# Nanobody substitutions at the surface of a YafQ family toxin

The nanobody examined here covers a surface of loops, strands and helices on its target, a YafQ family toxin from a type II toxin-antitoxin system. The patch combines histidines with charged and hydrophobic side chains.

Target sequence: MGRVRLSQTSQFKKDVKRQKKRGKDPDKLKAVLEILVAGKPLLREYQDHPLLGRWVGRRDCHLEPDWILIYRLAPDELHLERTGTHCDLFG

Starting nanobody: QWQLVESGGGLVQAGGSLRLSCTASGFTLSTVNMGWYRQTAGNEREWVAFIYVGGTTSYADSVKGRFTISRDNAKNTVYLQMNSLKPEDTAVYYCAAFDRPRGRASWGQGTPVTVSS

All structures and binding outcomes below come from computation, and none has been measured. Numbering is sequential along each chain rather than by an antibody scheme, and residues belong to the nanobody unless assigned to the target.

Initially, framework residues Y37 and W47 lie against the target's P65–D66 loop, E44 pairs with target R22, and W107 touches target C87. CDR2 reaches target Q47, while CDR3 meets target H49, L52 and H86.

## 1. F50W

In CDR2, F50 rests against target P65 and H86. Tryptophan here is expected to hurt, and the starting design is retained. The mutant cannot be placed reliably on the target, so no contacts explain the loss.

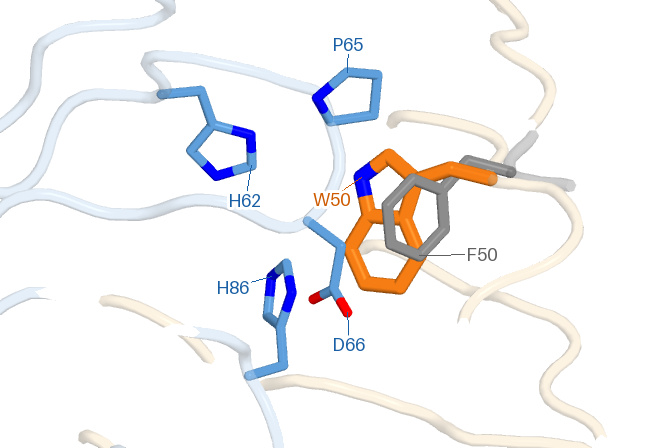
F50W, with the old side chain in gray, the new one in orange, and target H62, P65, D66 and H86 in blue. Only one of the repeated predictions is pictured each time, with dashes for its possible hydrogen bonds; the text goes by what most predictions agree on, which may be fewer bonds.

## 2. F98R/R102K

Within CDR3, F98 contacts target H86 and R102 grazes target L52. The mutant is a poorer predicted binder and is set aside. Its binding geometry is uncertain; replacing an aromatic ring with a charge may be costly, but the substitutions are not separated.

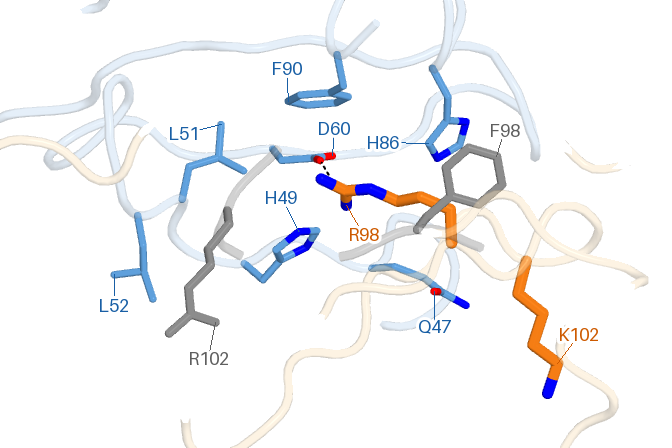
F98R/R102K beside target H49, L52, H86 and F90.

## 3. F50W/G103M/A105S

F50 touches target P65 and H86. In CDR3, G103 only skims target W55 and F90, as A105 does target F90. The combination is computed to be favorable and becomes the best design so far.

M103 settles among target L51, W55, I70, L89 and F90. Both M103 and S105 form backbone hydrogen bonds with target G91, S105 and F98 contact target F90, and W50 retains target H86. Since F50W alone fares worse, the gain probably comes from the CDR3 pair, with methionine filling a hydrophobic pocket.

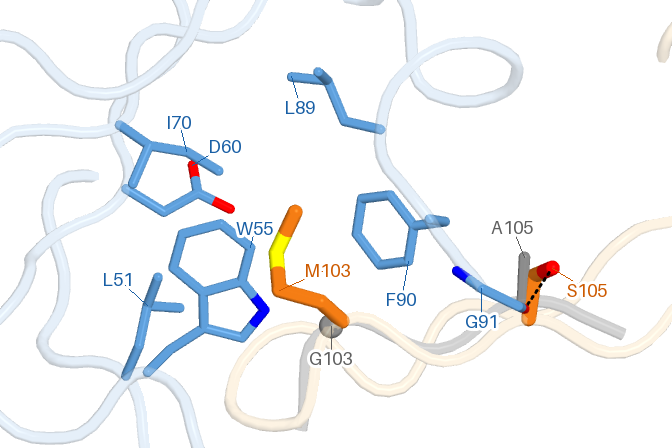
G103M/A105S among target L51, W55, I70, L89, F90 and G91.

## 4. R100H

R100 in CDR3 forms a salt bridge with target D60, hydrogen-bonds to the target Q47 backbone, and touches target H49, H62 and F90. The substitution is predicted to be neutral and is not adopted. H100 hydrogen-bonds to target D60, H62 and H86, which may offset the lost salt bridge.

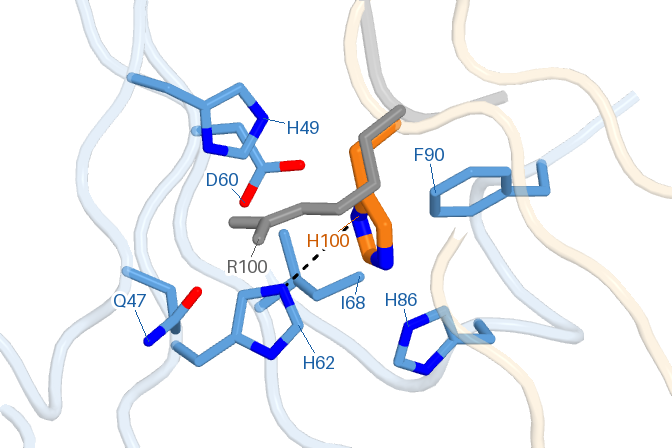
R100H near target H49, D60, H62 and H86.

## 5. S58M/R102G/R104K

S58 in CDR2 contacts target P65. In CDR3, R102 brushes target L52 and W55, and R104 brushes target F90 and G91. This mutant is expected to hurt binding greatly and is discarded. No dependable complex emerges. Glycine might loosen the loop carrying M103, although any of the substitutions could be responsible.

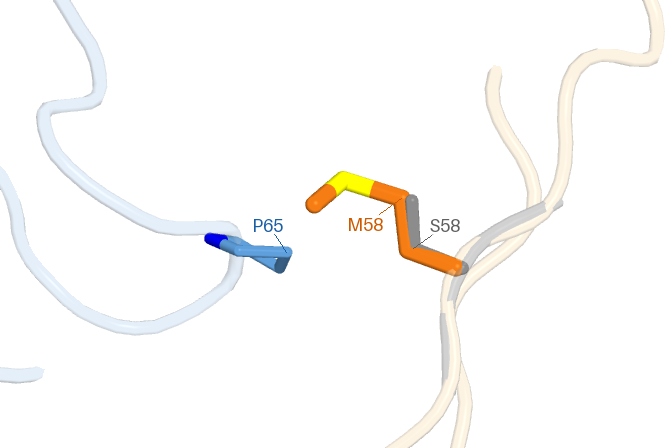
S58M beside target P65, superimposed on the earlier design's pose.

## 6. S58Y/R100D

S58 lies against target P65, while R100 pairs with target D60 beside the target histidines. Together the substitutions are predicted to be beneficial, and both are carried forward.

Y58 keeps the contact with target P65. D100 hydrogen-bonds to target H62, despite the nearby like charge of target D60, and Y52 gains a hydrogen bond to the same histidine. Either this polar network or aromatic packing against proline could account for the gain.

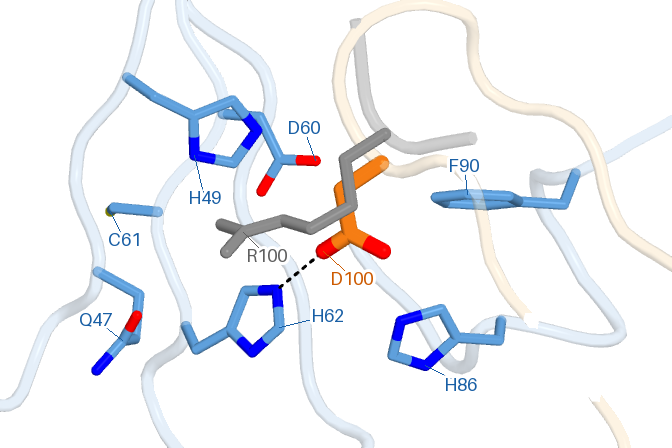
R100D near target H49, D60, H62 and F90.

## 7. P101A

P101 in CDR3 touches target H49 and L52 and shares a backbone hydrogen bond with the latter. Alanine is computed to be unfavorable, so proline stays. A101 preserves the interactions with target L52 but loses target H49, suggesting that the proline ring supplies useful packing.

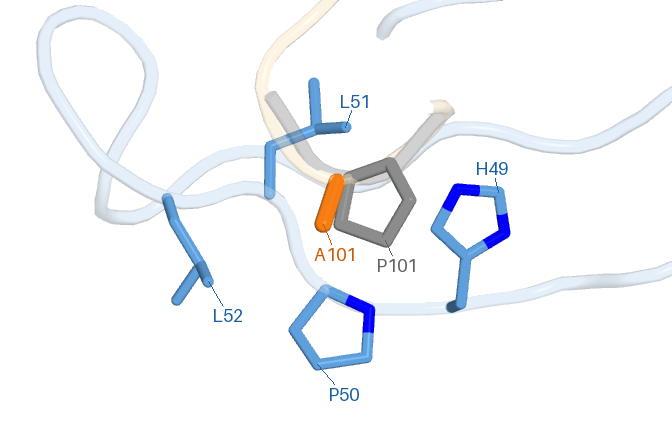
P101A alongside target H49, P50, L51 and L52.

## 8. D100M

D100 hydrogen-bonds to target H62 and contacts target H49 and F90. The mutant is a far poorer predicted binder and is dropped. M100 lies against target H49, H86 and F90, but neither it nor Y52 hydrogen-bonds to target H62. Arginine, histidine and aspartate all make hydrogen bonds here, so polar bonding seems more important than relieving charge repulsion.

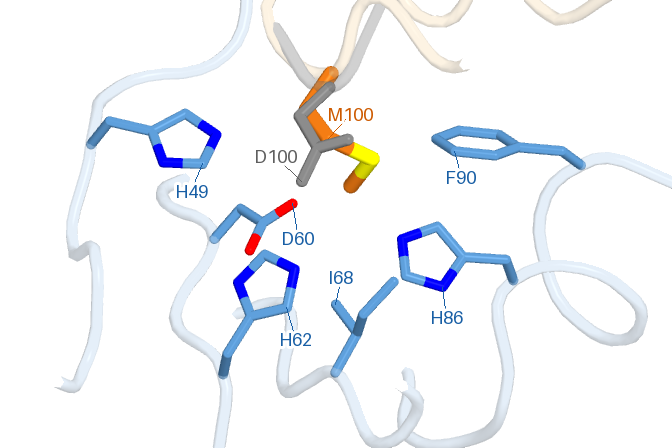
D100M among target H49, D60, H62, H86 and F90.

## 9. V32A/W50F/M103G

V32 in CDR1 has no persistent target contact, W50 touches target P65 and H86, and M103 occupies the hydrophobic pocket. The set is predicted to be deleterious and is not kept. F50 retains the same partners, whereas G103 scarcely reaches target F90. The emptied pocket is the likeliest cause, though it is not tested alone.

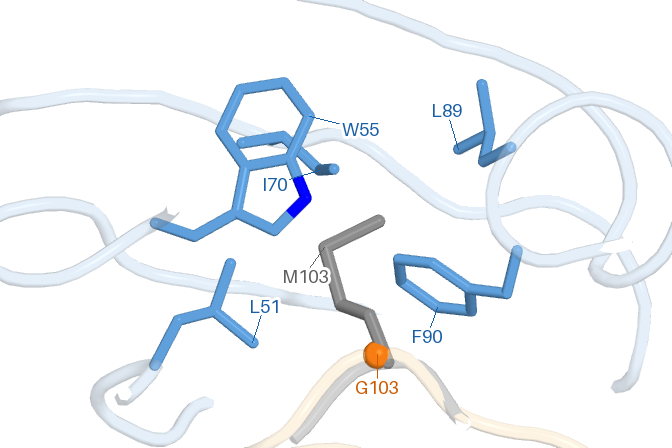
M103G facing target L51, W55, I70, L89 and F90.

## 10. M103I

M103 contacts target L51, W55, I70, L89 and F90. Isoleucine is computed to be strongly unfavorable, leaving methionine in place. The mutant has no trustworthy bound arrangement. Hydrophobicity alone appears insufficient: the pocket may need a long, flexible side chain that does not branch near the backbone.

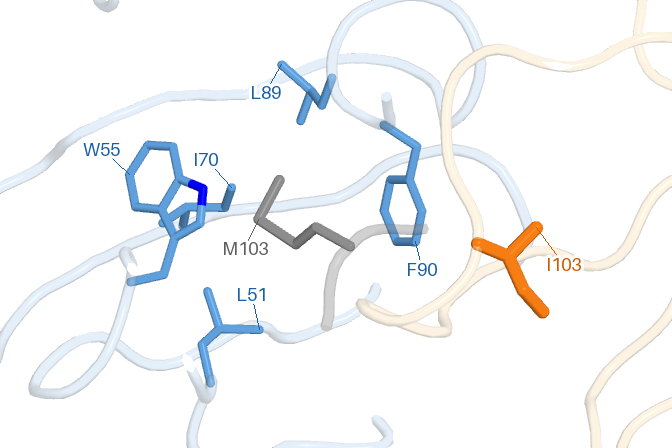
M103I overlaid on the earlier design's pose, with target L51, W55, I70, L89 and F90.

## 11. Y52W/P101L

Y52 in CDR2 touches target Q47 and hydrogen-bonds to target H62, while P101 contacts target H49 and L52. The pair is expected to hurt and is rejected. W52 keeps its packing but lacks the hydrogen bond, and L101 loses target H49. Either loss could contribute.

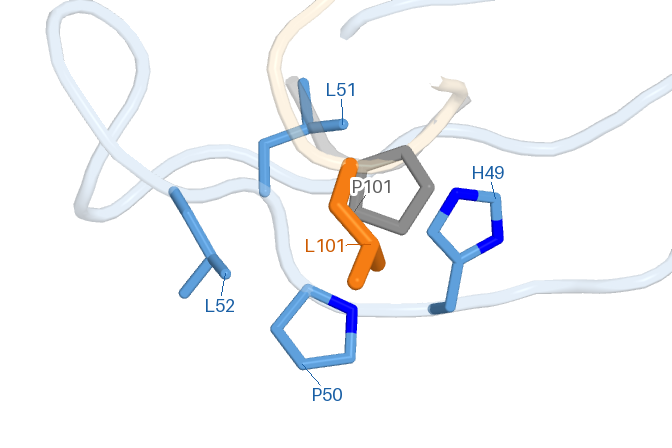
P101L alongside target H49, P50, L51 and L52.

## 12. T57I/P101A

T57 in CDR2 makes no lasting target contact, and P101 rests on target H49 and L52. This mutant is a better predicted binder and becomes the best design so far.

I57 also lacks a steady contact, and A101 again retains target L52. D100 gains a hydrogen bond to target H86, while M103 and S105 lose hydrogen bonds to target G91. Because P101A alone fares worse in the same background, T57I appears to make the difference, alone or in cooperation with alanine. The contacts do not explain how.

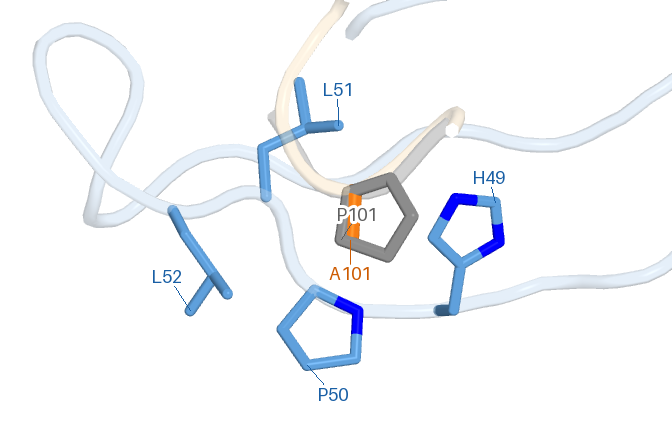
P101A next to target H49, P50, L51 and L52.

## 13. N33D

N33 in CDR1 does not consistently touch the target. Aspartate is expected neither to help nor to hurt, and asparagine is retained. D33 likewise finds no partner, which probably explains the indifference.

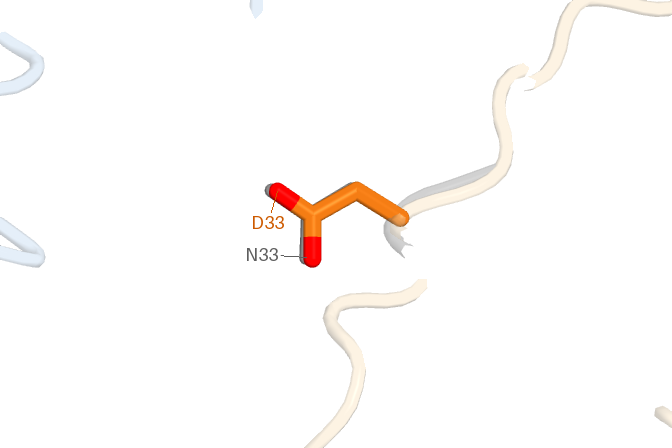
N33D, with no target residue near enough to be drawn.

## 14. G54D

G54 in CDR2 has no stable contact with the target. The substitution is predicted to be beneficial and joins the best design so far. D54 lies against target R44, forms a salt bridge with it, and hydrogen-bonds to target Q47. The carboxylate apparently extends the interface to a complementary charge.

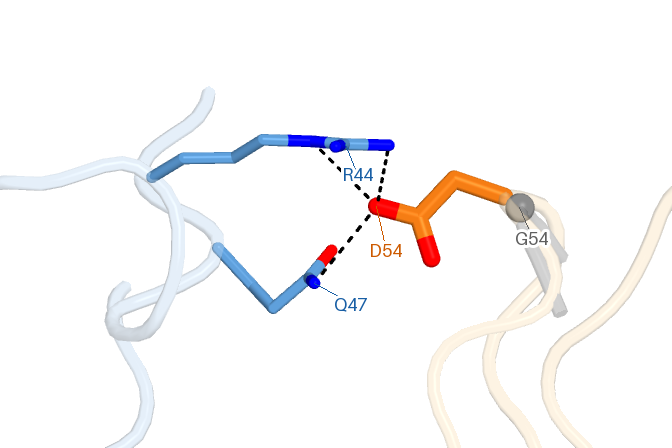
G54D beside target R44 and Q47.

## 15. Y58R/F98L

Y58 contacts target P65, and F98 contacts target H86 and F90. Replacing both is computed to be unfavorable, so the aromatics remain. R58 still touches target P65, but L98 no longer reaches target F90, and D54 loses its packing against target R44. Reduced packing is a plausible cause, without singling out either substitution.

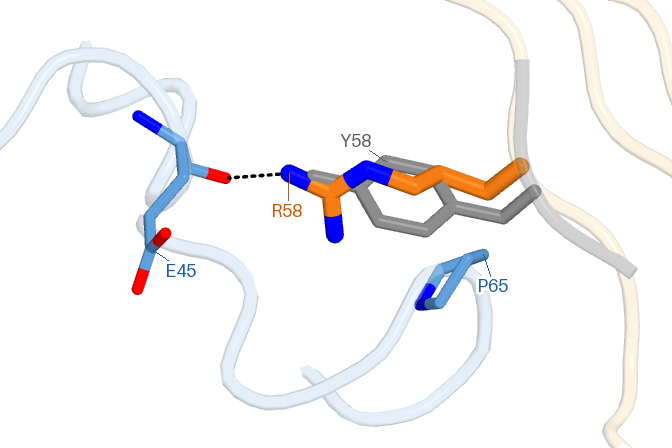
Y58R near target E45 and P65.

## 16. F98A/S105D

F98 spans target H86 and F90, while S105 now only grazes the latter. The mutant is predicted to be severely deleterious and is discarded. Its position on the target is unresolved. Removing the ring may leave a gap, and aspartate may be poorly tolerated near the target's C-terminal carboxylate.

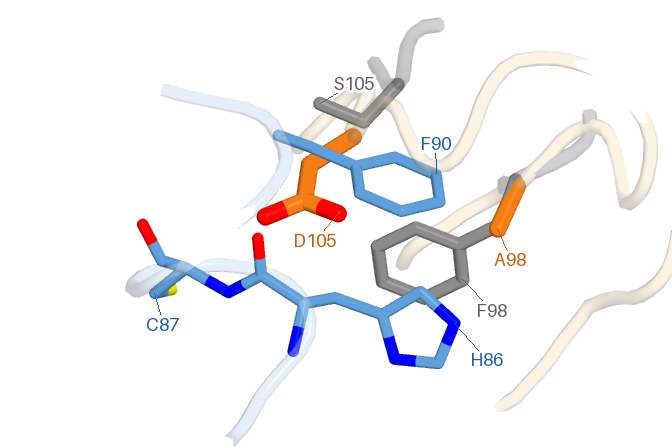
F98A/S105D placed on the earlier design's pose, with target H86, C87 and F90.

## 17. D54L

D54 pairs with target R44 and hydrogen-bonds to target Q47. Leucine yields a poorer predicted binder, and aspartate is kept. L54 makes only glancing contact with target R44. As glycine also fares worse than aspartate, the position seems to reward charge and hydrogen bonding more than bulk.

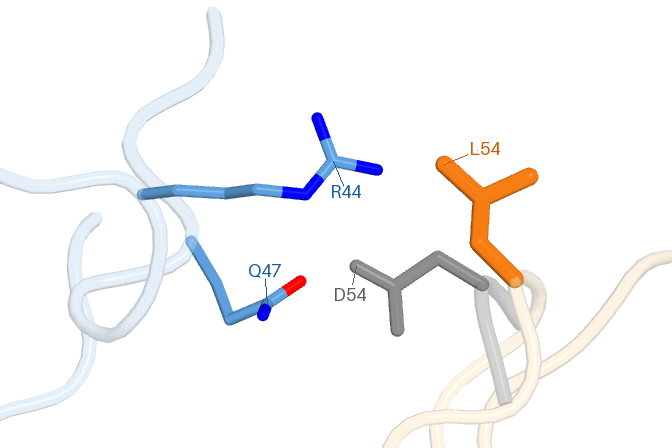
D54L beside target R44 and Q47.

## 18. Y52F/F98D/D99N

Y52 hydrogen-bonds to target H62, F98 lies on target H86 and F90, and its CDR3 neighbor D99 skims target F90. These substitutions are expected to hurt considerably, and none is retained. No reliable interface is obtained. Losing the tyrosine hydroxyl and putting charge at an aromatic contact are plausible but unseparated causes.

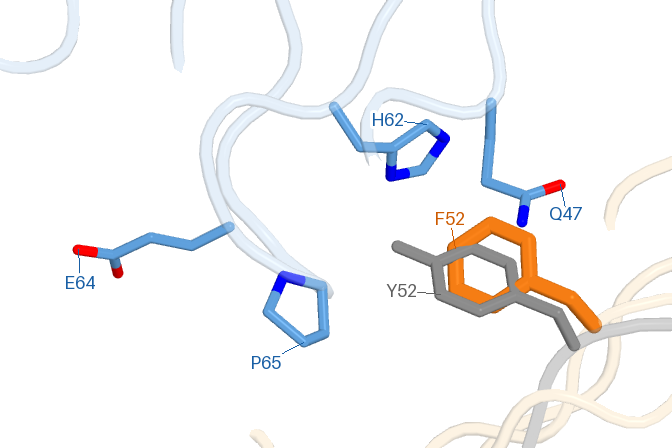
Y52F near target Q47, H62, E64 and P65.

## The best design and what the target favors

The best design overall is mutant 14, a far better predicted binder than the starting nanobody, with a confidently modelled interface. It carries F50W/G54D/T57I/S58Y/R100D/P101A/G103M/A105S.

Final sequence: QWQLVESGGGLVQAGGSLRLSCTASGFTLSTVNMGWYRQTAGNEREWVAWIYVDGTIYYADSVKGRFTISRDNAKNTVYLQMNSLKPEDTAVYYCAAFDDARMRSSWGQGTPVTVSS

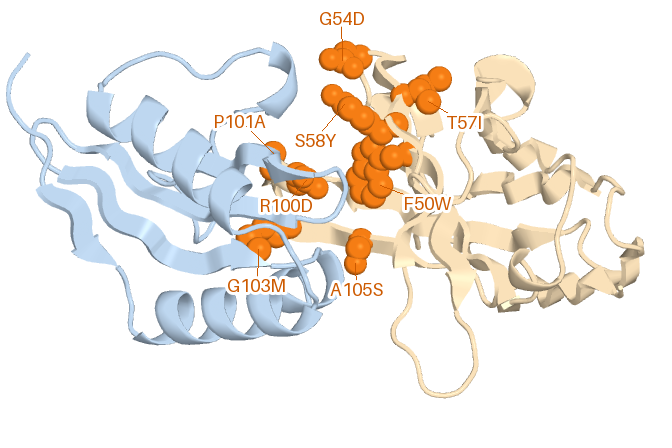
The final complex, with the target in pale blue, the nanobody in pale orange, and side chains that differ from the start as orange spheres.

The predictions favor a long, unbranched hydrophobic residue, methionine, at position 103, in the pocket of target L51, W55, I70, L89 and F90. Aromatic residues cover the adjoining surface: F98 against target H86 and F90, and W50 and Y58 against target P65. Support for these aromatics comes from combined substitutions, and W50 is disfavored when introduced alone.

The target histidines appear to want hydrogen-bonding partners, supplied by Y52 and a polar residue at position 100, while target R44 favors aspartate at position 54. The backbone at position 101 holds target L52, and framework residues Y37, E44, W47 and W107 retain contacts, although they are never varied.

The predictions argue against isoleucine at 103, methionine at 100 and leucine at 54, against alanine at 101 without I57, and against combinations that remove the F98 ring or the Y52 hydroxyl.